Our target was the arginine repressor from a termite gut metagenome, possibly just one domain of it.

Target sequence: MQFSNNLAVIKTRPGYASGMAYDIDNRECRDILGTVAGDDTIILVLREKTKADAIRNFLSNIIPNV

Starting nanobody, numbered sequentially along the chain: QVQLVESGGGLVQAGGSLRLSCAASRSLDDFISIGWYRQAPGKQRELVADIVSLSYLRYADSVKGRFTIARDNAKNTAYLQMNSLKPEDTAVYYCNAVDRKDDDVELWGQGTQVTVSS

In silico complex, binder last:
Amino acid sequence: MQFSNNLAVIKTRPGYASGMAYDIDNRECRDILGTVAGDDTIILVLREKTKADAIRNFLSNIIPNV
Amino acid sequence: QVQLVESGGGLVQAGGSLRLSCAASRSLDDFISIGWYRQAPGKQRELVADIVSLSYLRYADSVKGRFTIARDNAKNTAYLQMNSLKPEDTAVYYCNAVDRKDDDVELWGQGTQVTVSS
């Protein structure tokens, strides 16, 4: 998972991005404004000043290699 | 050592039902995916159904509406309920799981034969 300003980019196995993004959206994290999923890529839009470690901890049981 | 053990295969008449079980030696929460692939003689292995992440279900088009995948976390077991079986469903069914922490780690069961007679 890589961060750029208020965006996070997650690479997945091909075909897994939609399922993982669906589960992220269902968690309703305040710091995640939304997700966009392709086939192997998820983009998270984060609130400004969101700490990377907080997001890594929040997603630790959904996302591999966190 | 992590192991996947399938059961529930066998011979059944067309229109019948079978339930496959895949018992894992660890919590199903340790996997980013768990499900089944199948391979008929002379054909490539294909995805039948799996559960991705927490609850995202995937089904092959050929089995939608007839097969249902579910999990029982208390028993570390995934189930494939196969209804309205057709001779075309005849194959060896393999349980498959991908590790949650390292999605390059993929596990396969030994396979269970499902034979659907007309």

Nothing was measured in a lab: every structure was computed, and every effect was called from the predicted interface.

## Mutant 1: R100→Y and D102→S

We begin in the binder's CDR3, where the predicted outcome of R100→Y with D102→S was a large loss of binding. R100 had hydrogen-bonded to the backbone of target N61 and I62, in the loop near the target's C-terminus, while D102 only grazed target N65. The mutant could not be placed on the target with confidence. Arginine's long, flexible side chain suits backbone carbonyls, so losing it was a plausible cause, but we could not separate the two mutations. The starting design remained the incumbent, our best so far.

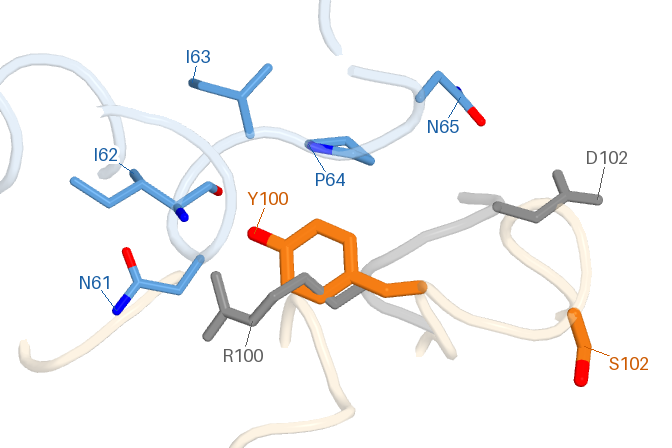
R100→Y and D102→S are laid onto the earlier design's pose near target N61 to N65, with old side chains gray, new ones orange and target residues blue. Here and below, any dashes link polar atoms that lie close in one sampled model; some don't hold up in repeat predictions, and the text doesn't count them.

## Mutant 2: L54→H

What L54→H did to predicted binding was leave it about as it was. In CDR2, the leucine had rested against D23, on a target helix, and hydrogen-bonded to it through its own backbone. Histidine also rested there and made a hydrogen bond. Elsewhere, binder K101 gained a bond to the backbone of target S60, while binder S55 lost its bond to D23 and S53 slipped off target M20. Those changes may have roughly cancelled, and the incumbent stayed.

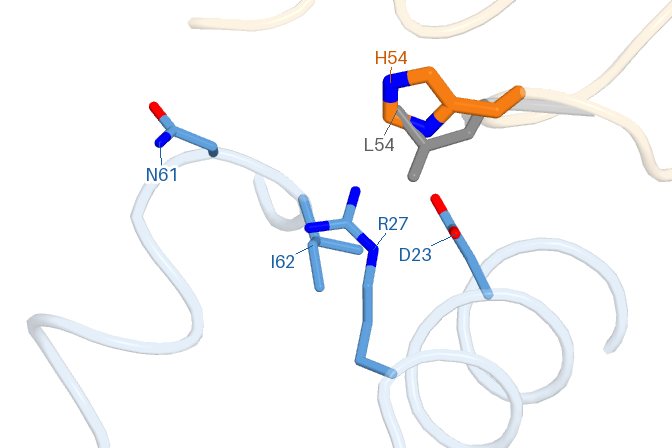
L54→H is shown with target D23, R27, N61 and I62.

## Mutant 3: V98→N and R100→S

For the binder carrying V98→N and R100→S, the modelled association was strongly disfavored relative to the incumbent. Both positions lay in CDR3, where V98 had leaned on target R13 and R100 had reached the backbone of target N61 and I62. No reliable pose emerged. Asparagine would offer a polar surface to the hydrocarbon stem of R13, and serine would probably be too short to replace arginine's bonds. Either could have done the damage, and neither was kept.

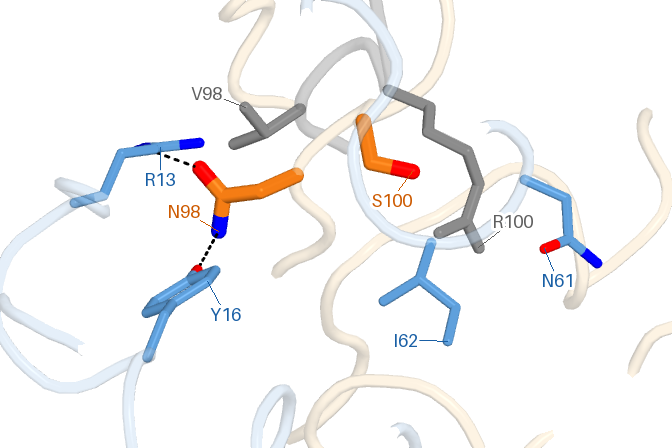
V98→N and R100→S are shown with target R13, Y16, N61 and I62.

## Mutant 4: I32→F and D102→L

Introduced into the incumbent, I32→F and D102→L produced a steep loss in predicted binding. I32, in CDR1, had nestled against Y16 and M20, a hydrophobic patch on the target helix; D102 had sat at the fringe, near target N65. Again the binder found no dependable position. A rigid ring may have been too bulky for the patch, or removing the aspartate may have unsettled CDR3. We could not tell which, and the incumbent stood.

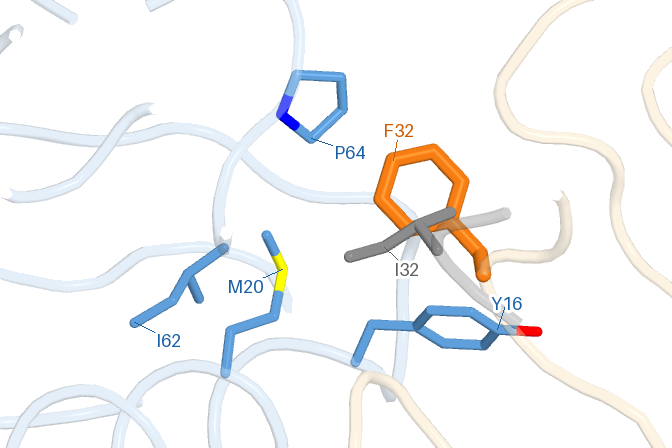
I32→F is shown with target Y16, M20, I62 and P64.

## Mutant 5: S33→G

Next came S33→G, in CDR1: by prediction, a probable improvement. The serine had both pressed against target Y16 and hydrogen-bonded to it, whereas glycine hardly reached it. Binder D103 picked up a hydrogen bond to target N65, while S55 lost its bond to target D23 and R100 lost its bond to the backbone of target I62.

Why would giving up contacts help? The contacts alone did not say. Perhaps removing the side chain left more room for the ring of Y16. This mutant became the incumbent, carrying G33 forward.

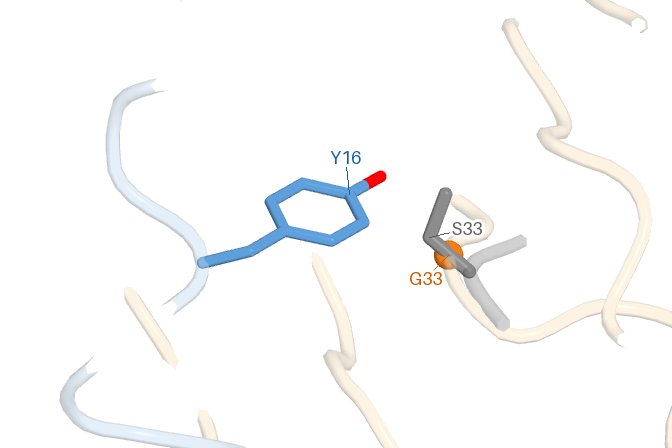
S33→G is shown beside target Y16.

## Mutant 6: Y56→F and V98→E

With Y56→F and V98→E included, the binder was expected to underperform the incumbent badly. Y56, in CDR2, had lain across target S18, G19 and Y22, and V98 had lain against target R13. The mutant had no trustworthy pose. You might imagine glutamate pairing with R13, but binder E106 already did that, and another negative charge in place of a hydrophobic contact could be costly. Since the tyrosine lost its hydroxyl at the same time, that remained an inference. Both mutations were dropped.

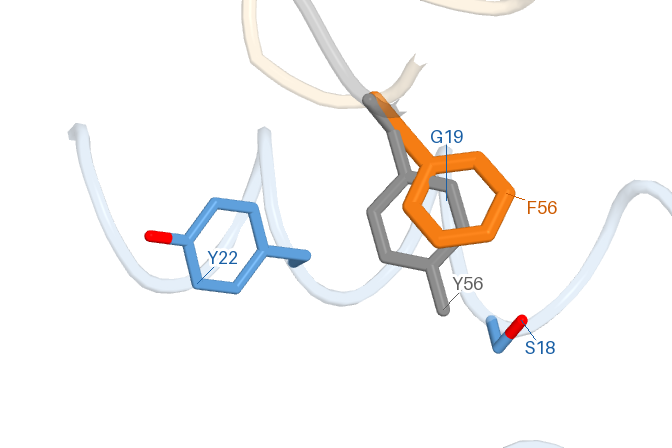
Y56→F is shown with target S18, G19 and Y22.

## Mutant 7: S53→G and L54→G

The predicted outcome of S53→G with L54→G was a gain in binding. In CDR2, S53 had touched target M20 and D23 and hydrogen-bonded to D23; G53 merely brushed that aspartate. G54 gave up the leucine's packing but kept the backbone hydrogen bond to D23, which needs no side chain.

Now look at the rest of the binder. V52 reached target G19, R100 recovered its bond to the backbone of target I62, and K101 bonded to target N61. A slimmer, more pliable CDR2 may have let the whole binder settle more snugly. The credit belonged to the pair, and both glycines entered the new incumbent.

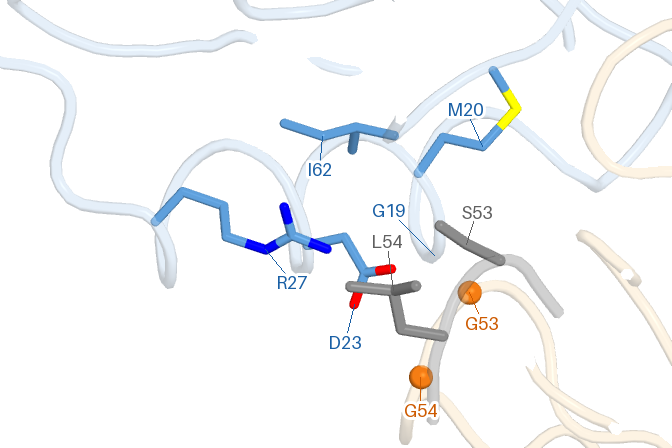
S53→G and L54→G are shown with target G19, M20, D23, R27 and I62.

## Mutant 8: V52→T

What V52→T did to computed binding was weaken it. The CDR2 valine had fitted against target Y16 and G19. Threonine held on to Y16 but lost G19, and binder I32 lost its contact with target P64. These side chains have almost the same shape, with a hydroxyl replacing a methyl, so the result suggested that this spot on the helix preferred a fully nonpolar partner. V52 stayed.

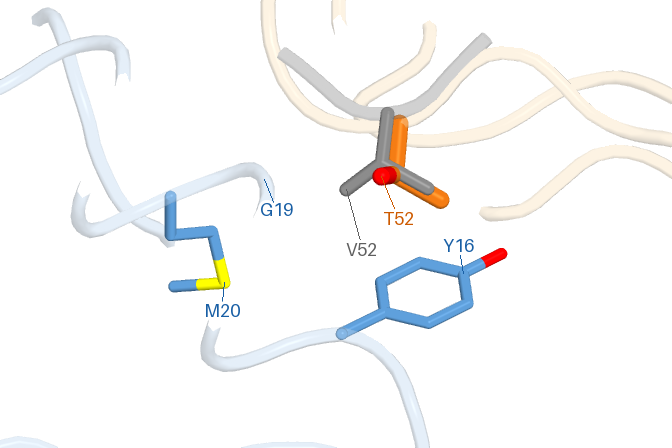
V52→T is shown with target Y16, G19 and M20.

## Mutant 9: R58→K and V98→R

For the binder carrying R58→K and V98→R, the predicted association was heavily disfavored. In the incumbent, R58 of CDR2 hydrogen-bonded to the backbone of target G15 and lay against G15 and Y16, while V98 touched target R13 and Y16. The mutant's placement was too uncertain to read. Lysine keeps the charge but lacks arginine's flat guanidinium group, and an arginine at 98 would bring bulk and like charge next to R13. Either was a reasonable suspect, and neither went forward.

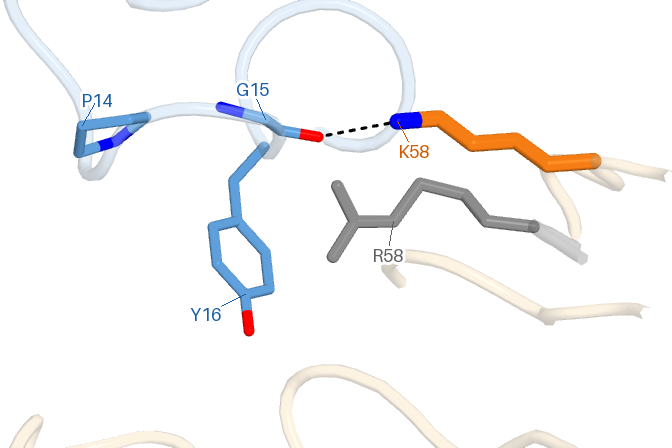
R58→K is shown with target P14, G15 and Y16.

## Mutant 10: G33→Y

Introduced into the incumbent, G33→Y produced a large loss in modelled binding. The CDR1 glycine had only skimmed target Y16, and with tyrosine there, no credible pose was found. Put this beside the earlier serine: glycine did best, serine less well, and tyrosine poorly. That order suggested that the position was most useful as empty space for the target's ring. We kept G33.

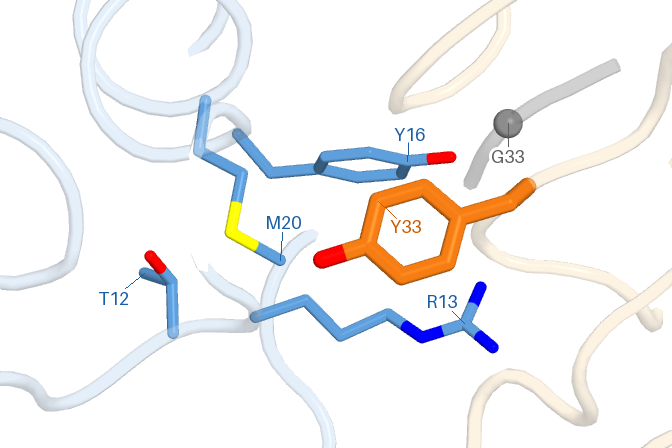
G33→Y is shown with target T12, R13, Y16 and M20.

## Mutant 11: R58→H

Then came R58→H: in the predictions, a probable impairment, and a severe one. The arginine had bonded to the backbone of target G15 and covered part of Y16, where the helix begins; the histidine mutant had no well-defined placement. Histidine is shorter and mostly uncharged, so it probably could not do both jobs. With no second mutation involved, this pointed directly to R58, which stayed.

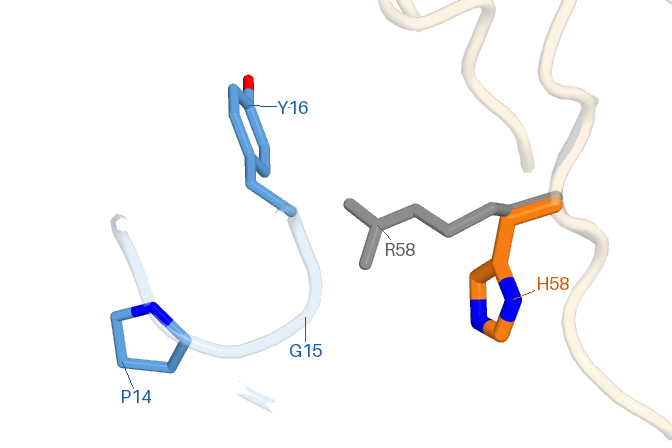
R58→H is laid onto the earlier design's pose beside target P14, G15 and Y16.

## Mutant 12: E106→D

With E106→D included, the binder was predicted to underperform the incumbent. The CDR3 glutamate had formed a salt bridge with target R13, and aspartate formed one too. The losses were elsewhere: binder G54 let go of target D23, and K101 lost its hydrogen bonds to the backbone of target S60 and to N61. Aspartate is one methylene shorter, so keeping the bridge may have tugged the binder out of position. E106 was retained.

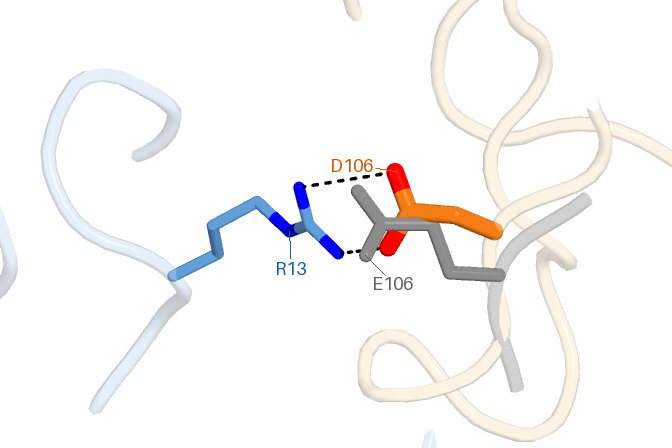
E106→D is shown with target R13.

## Mutant 13: Y56→F and D102→I

The computed outcome of Y56→F with D102→I was a large loss of binding. Phenylalanine covered target S18, G19 and Y22 just as tyrosine had. At 102, the aspartate had lightly touched target P64 and N65, and isoleucine made no lasting contact. Binder G54 also lost its bond to target D23, and K101 lost its bonds to target S60 and N61. The preserved ring contacts hinted that the trouble lay in CDR3, but neither mutation was tested alone. The incumbent held.

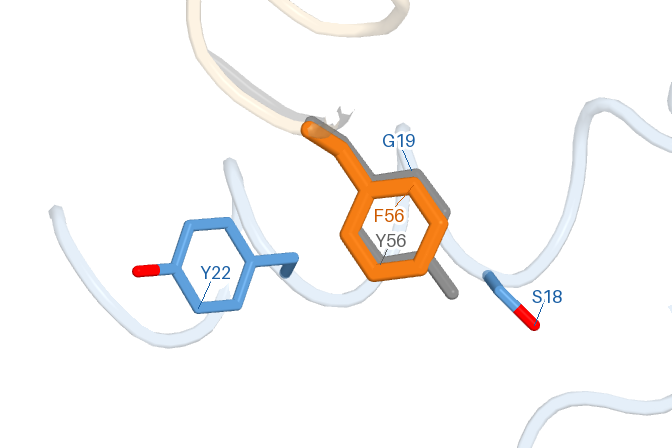
Y56→F is shown against target S18, G19 and Y22.

## Mutant 14: Y56→T

What Y56→T did to predicted binding was strengthen it. The CDR2 tyrosine had spread over target S18, G19 and Y22; threonine touched only G19, and no new contact appeared to explain the gain. A glycine leaves a helix surface exposed to close approach, so perhaps a compact side chain sat there more comfortably than a ring. Evidently the broad aromatic contact was dispensable. T56 joined the new incumbent.

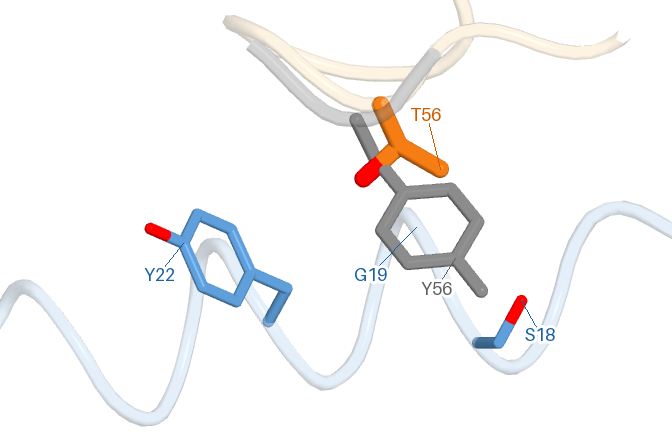
Y56→T is shown with target S18, G19 and Y22.

## Mutant 15: G54→Y and V98→E

For the binder carrying G54→Y and V98→E, the expected association fell far below the incumbent's. G54 had offered its backbone to target D23, and V98 had sat against target R13 and Y16. No convincing pose remained. Tyrosine might have crowded CDR2, although leucine and histidine had both been accommodated at 54 earlier. V98→E had now appeared in two very poor mutants, which made it suspicious without isolating it. Neither mutation was adopted.

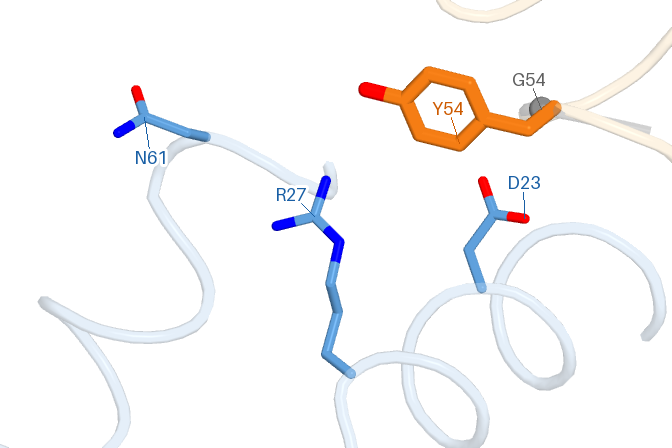
G54→Y is laid onto the earlier design's pose near target D23, R27 and N61.

## Mutant 16: R58→Q

Introduced into the incumbent, R58→Q produced a sharp loss in predicted binding. In place of arginine's hold on target G15 and Y16, we had a binder with no settled position. Glutamine can donate hydrogen bonds, but it is shorter and neutral. Together with histidine, and less directly lysine, it suggested that this site wanted arginine's combination of reach and a flat, charged tip. R58 remained.

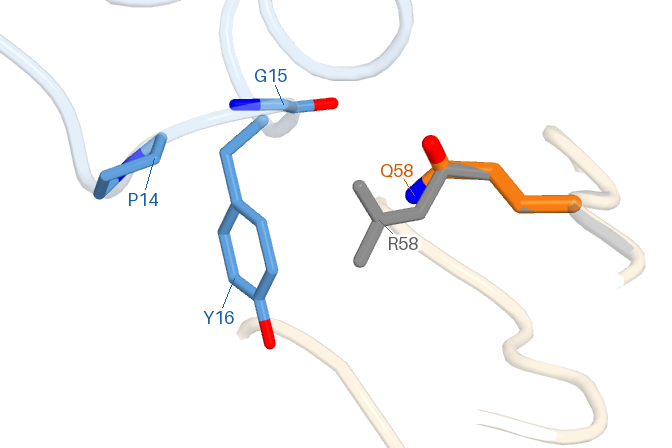
R58→Q is laid onto the earlier design's pose beside target P14, G15 and Y16.

## Mutant 17: G54→L and D99→N

Now take G54→L with D99→N: as modelled, a probable impairment, and a large one. Leucine kept the backbone bond to target D23 and packed against it again. In CDR3, D99 had only just reached target P64, and asparagine had no consistent contact. Binder E106 gained packing on target R13, but D103 lost its own, and K101 lost its backbone pairing with target N65. D99 may have helped shape CDR3, or the restored leucine may have shifted the binder. The incumbent was unchanged.

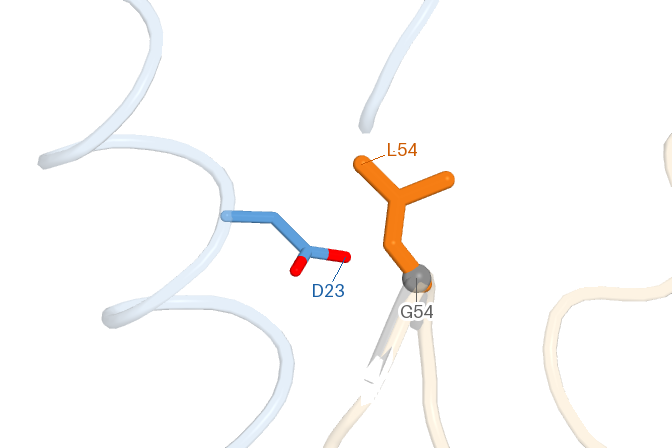
G54→L is shown with target D23.

## Mutant 18: I32→L

With I32→L included, the binder was expected to fall short of the incumbent. Both CDR1 side chains touched target Y16, M20 and P64, and binder E106 even gained packing on target R13, so the contacts did not explain the loss. Isoleucine branches closer to the backbone, which may have suited the patch or the loop better. I32 stayed.

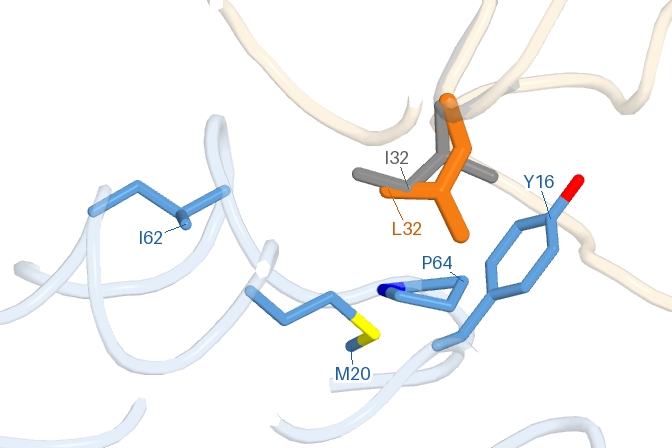
I32→L is shown with target Y16, M20, I62 and P64.

## The resulting design

The best design overall was mutant 14, which carried S33→G, S53→G, L54→G and Y56→T. It was predicted to bind far better than the starting nanobody, although confidence in its interface was only moderate.

Final sequence: QVQLVESGGGLVQAGGSLRLSCAASRSLDDFIGIGWYRQAPGKQRELVADIVGGSTLRYADSVKGRFTIARDNAKNTAYLQMNSLKPEDTAVYYCNAVDRKDDDVELWGQGTQVTVSS

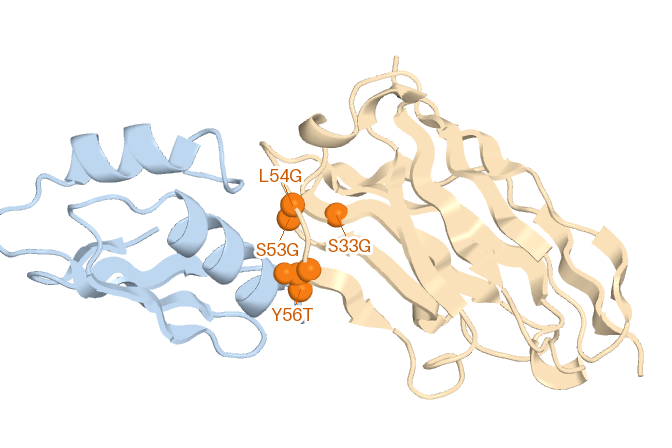
The whole final complex is shown with the target pale blue, the binder pale orange and the side chains that differ from the start as orange spheres.

So what did this target want? Around its Y16, G19 and M20, the predictions favored compact, nonpolar binder side chains: isoleucine at 32, valine at 52 and probably valine at 98, which also met target R13. They favored arginine at 58 for target G15 and Y16, and glutamate at 106 for R13. Binder R100, K101 and D103 supplied hydrogen bonds to the target's S60 to N65 stretch, with D103 also holding R13, though none of these was tested alone.

Just as much, the predictions favored room along the helix: glycine at 33, the glycine pair at 53 and 54 with a backbone bond to target D23, and threonine at 56. They argued against bulk at 33, polarity at 52, shorter residues at 58 or 106, and even leucine at 32. Changes at 98, 99, 100 and 102 also fared badly, but only ever in pairs. Every predicted gain came from making side chains smaller while leaving the anchoring residues in place.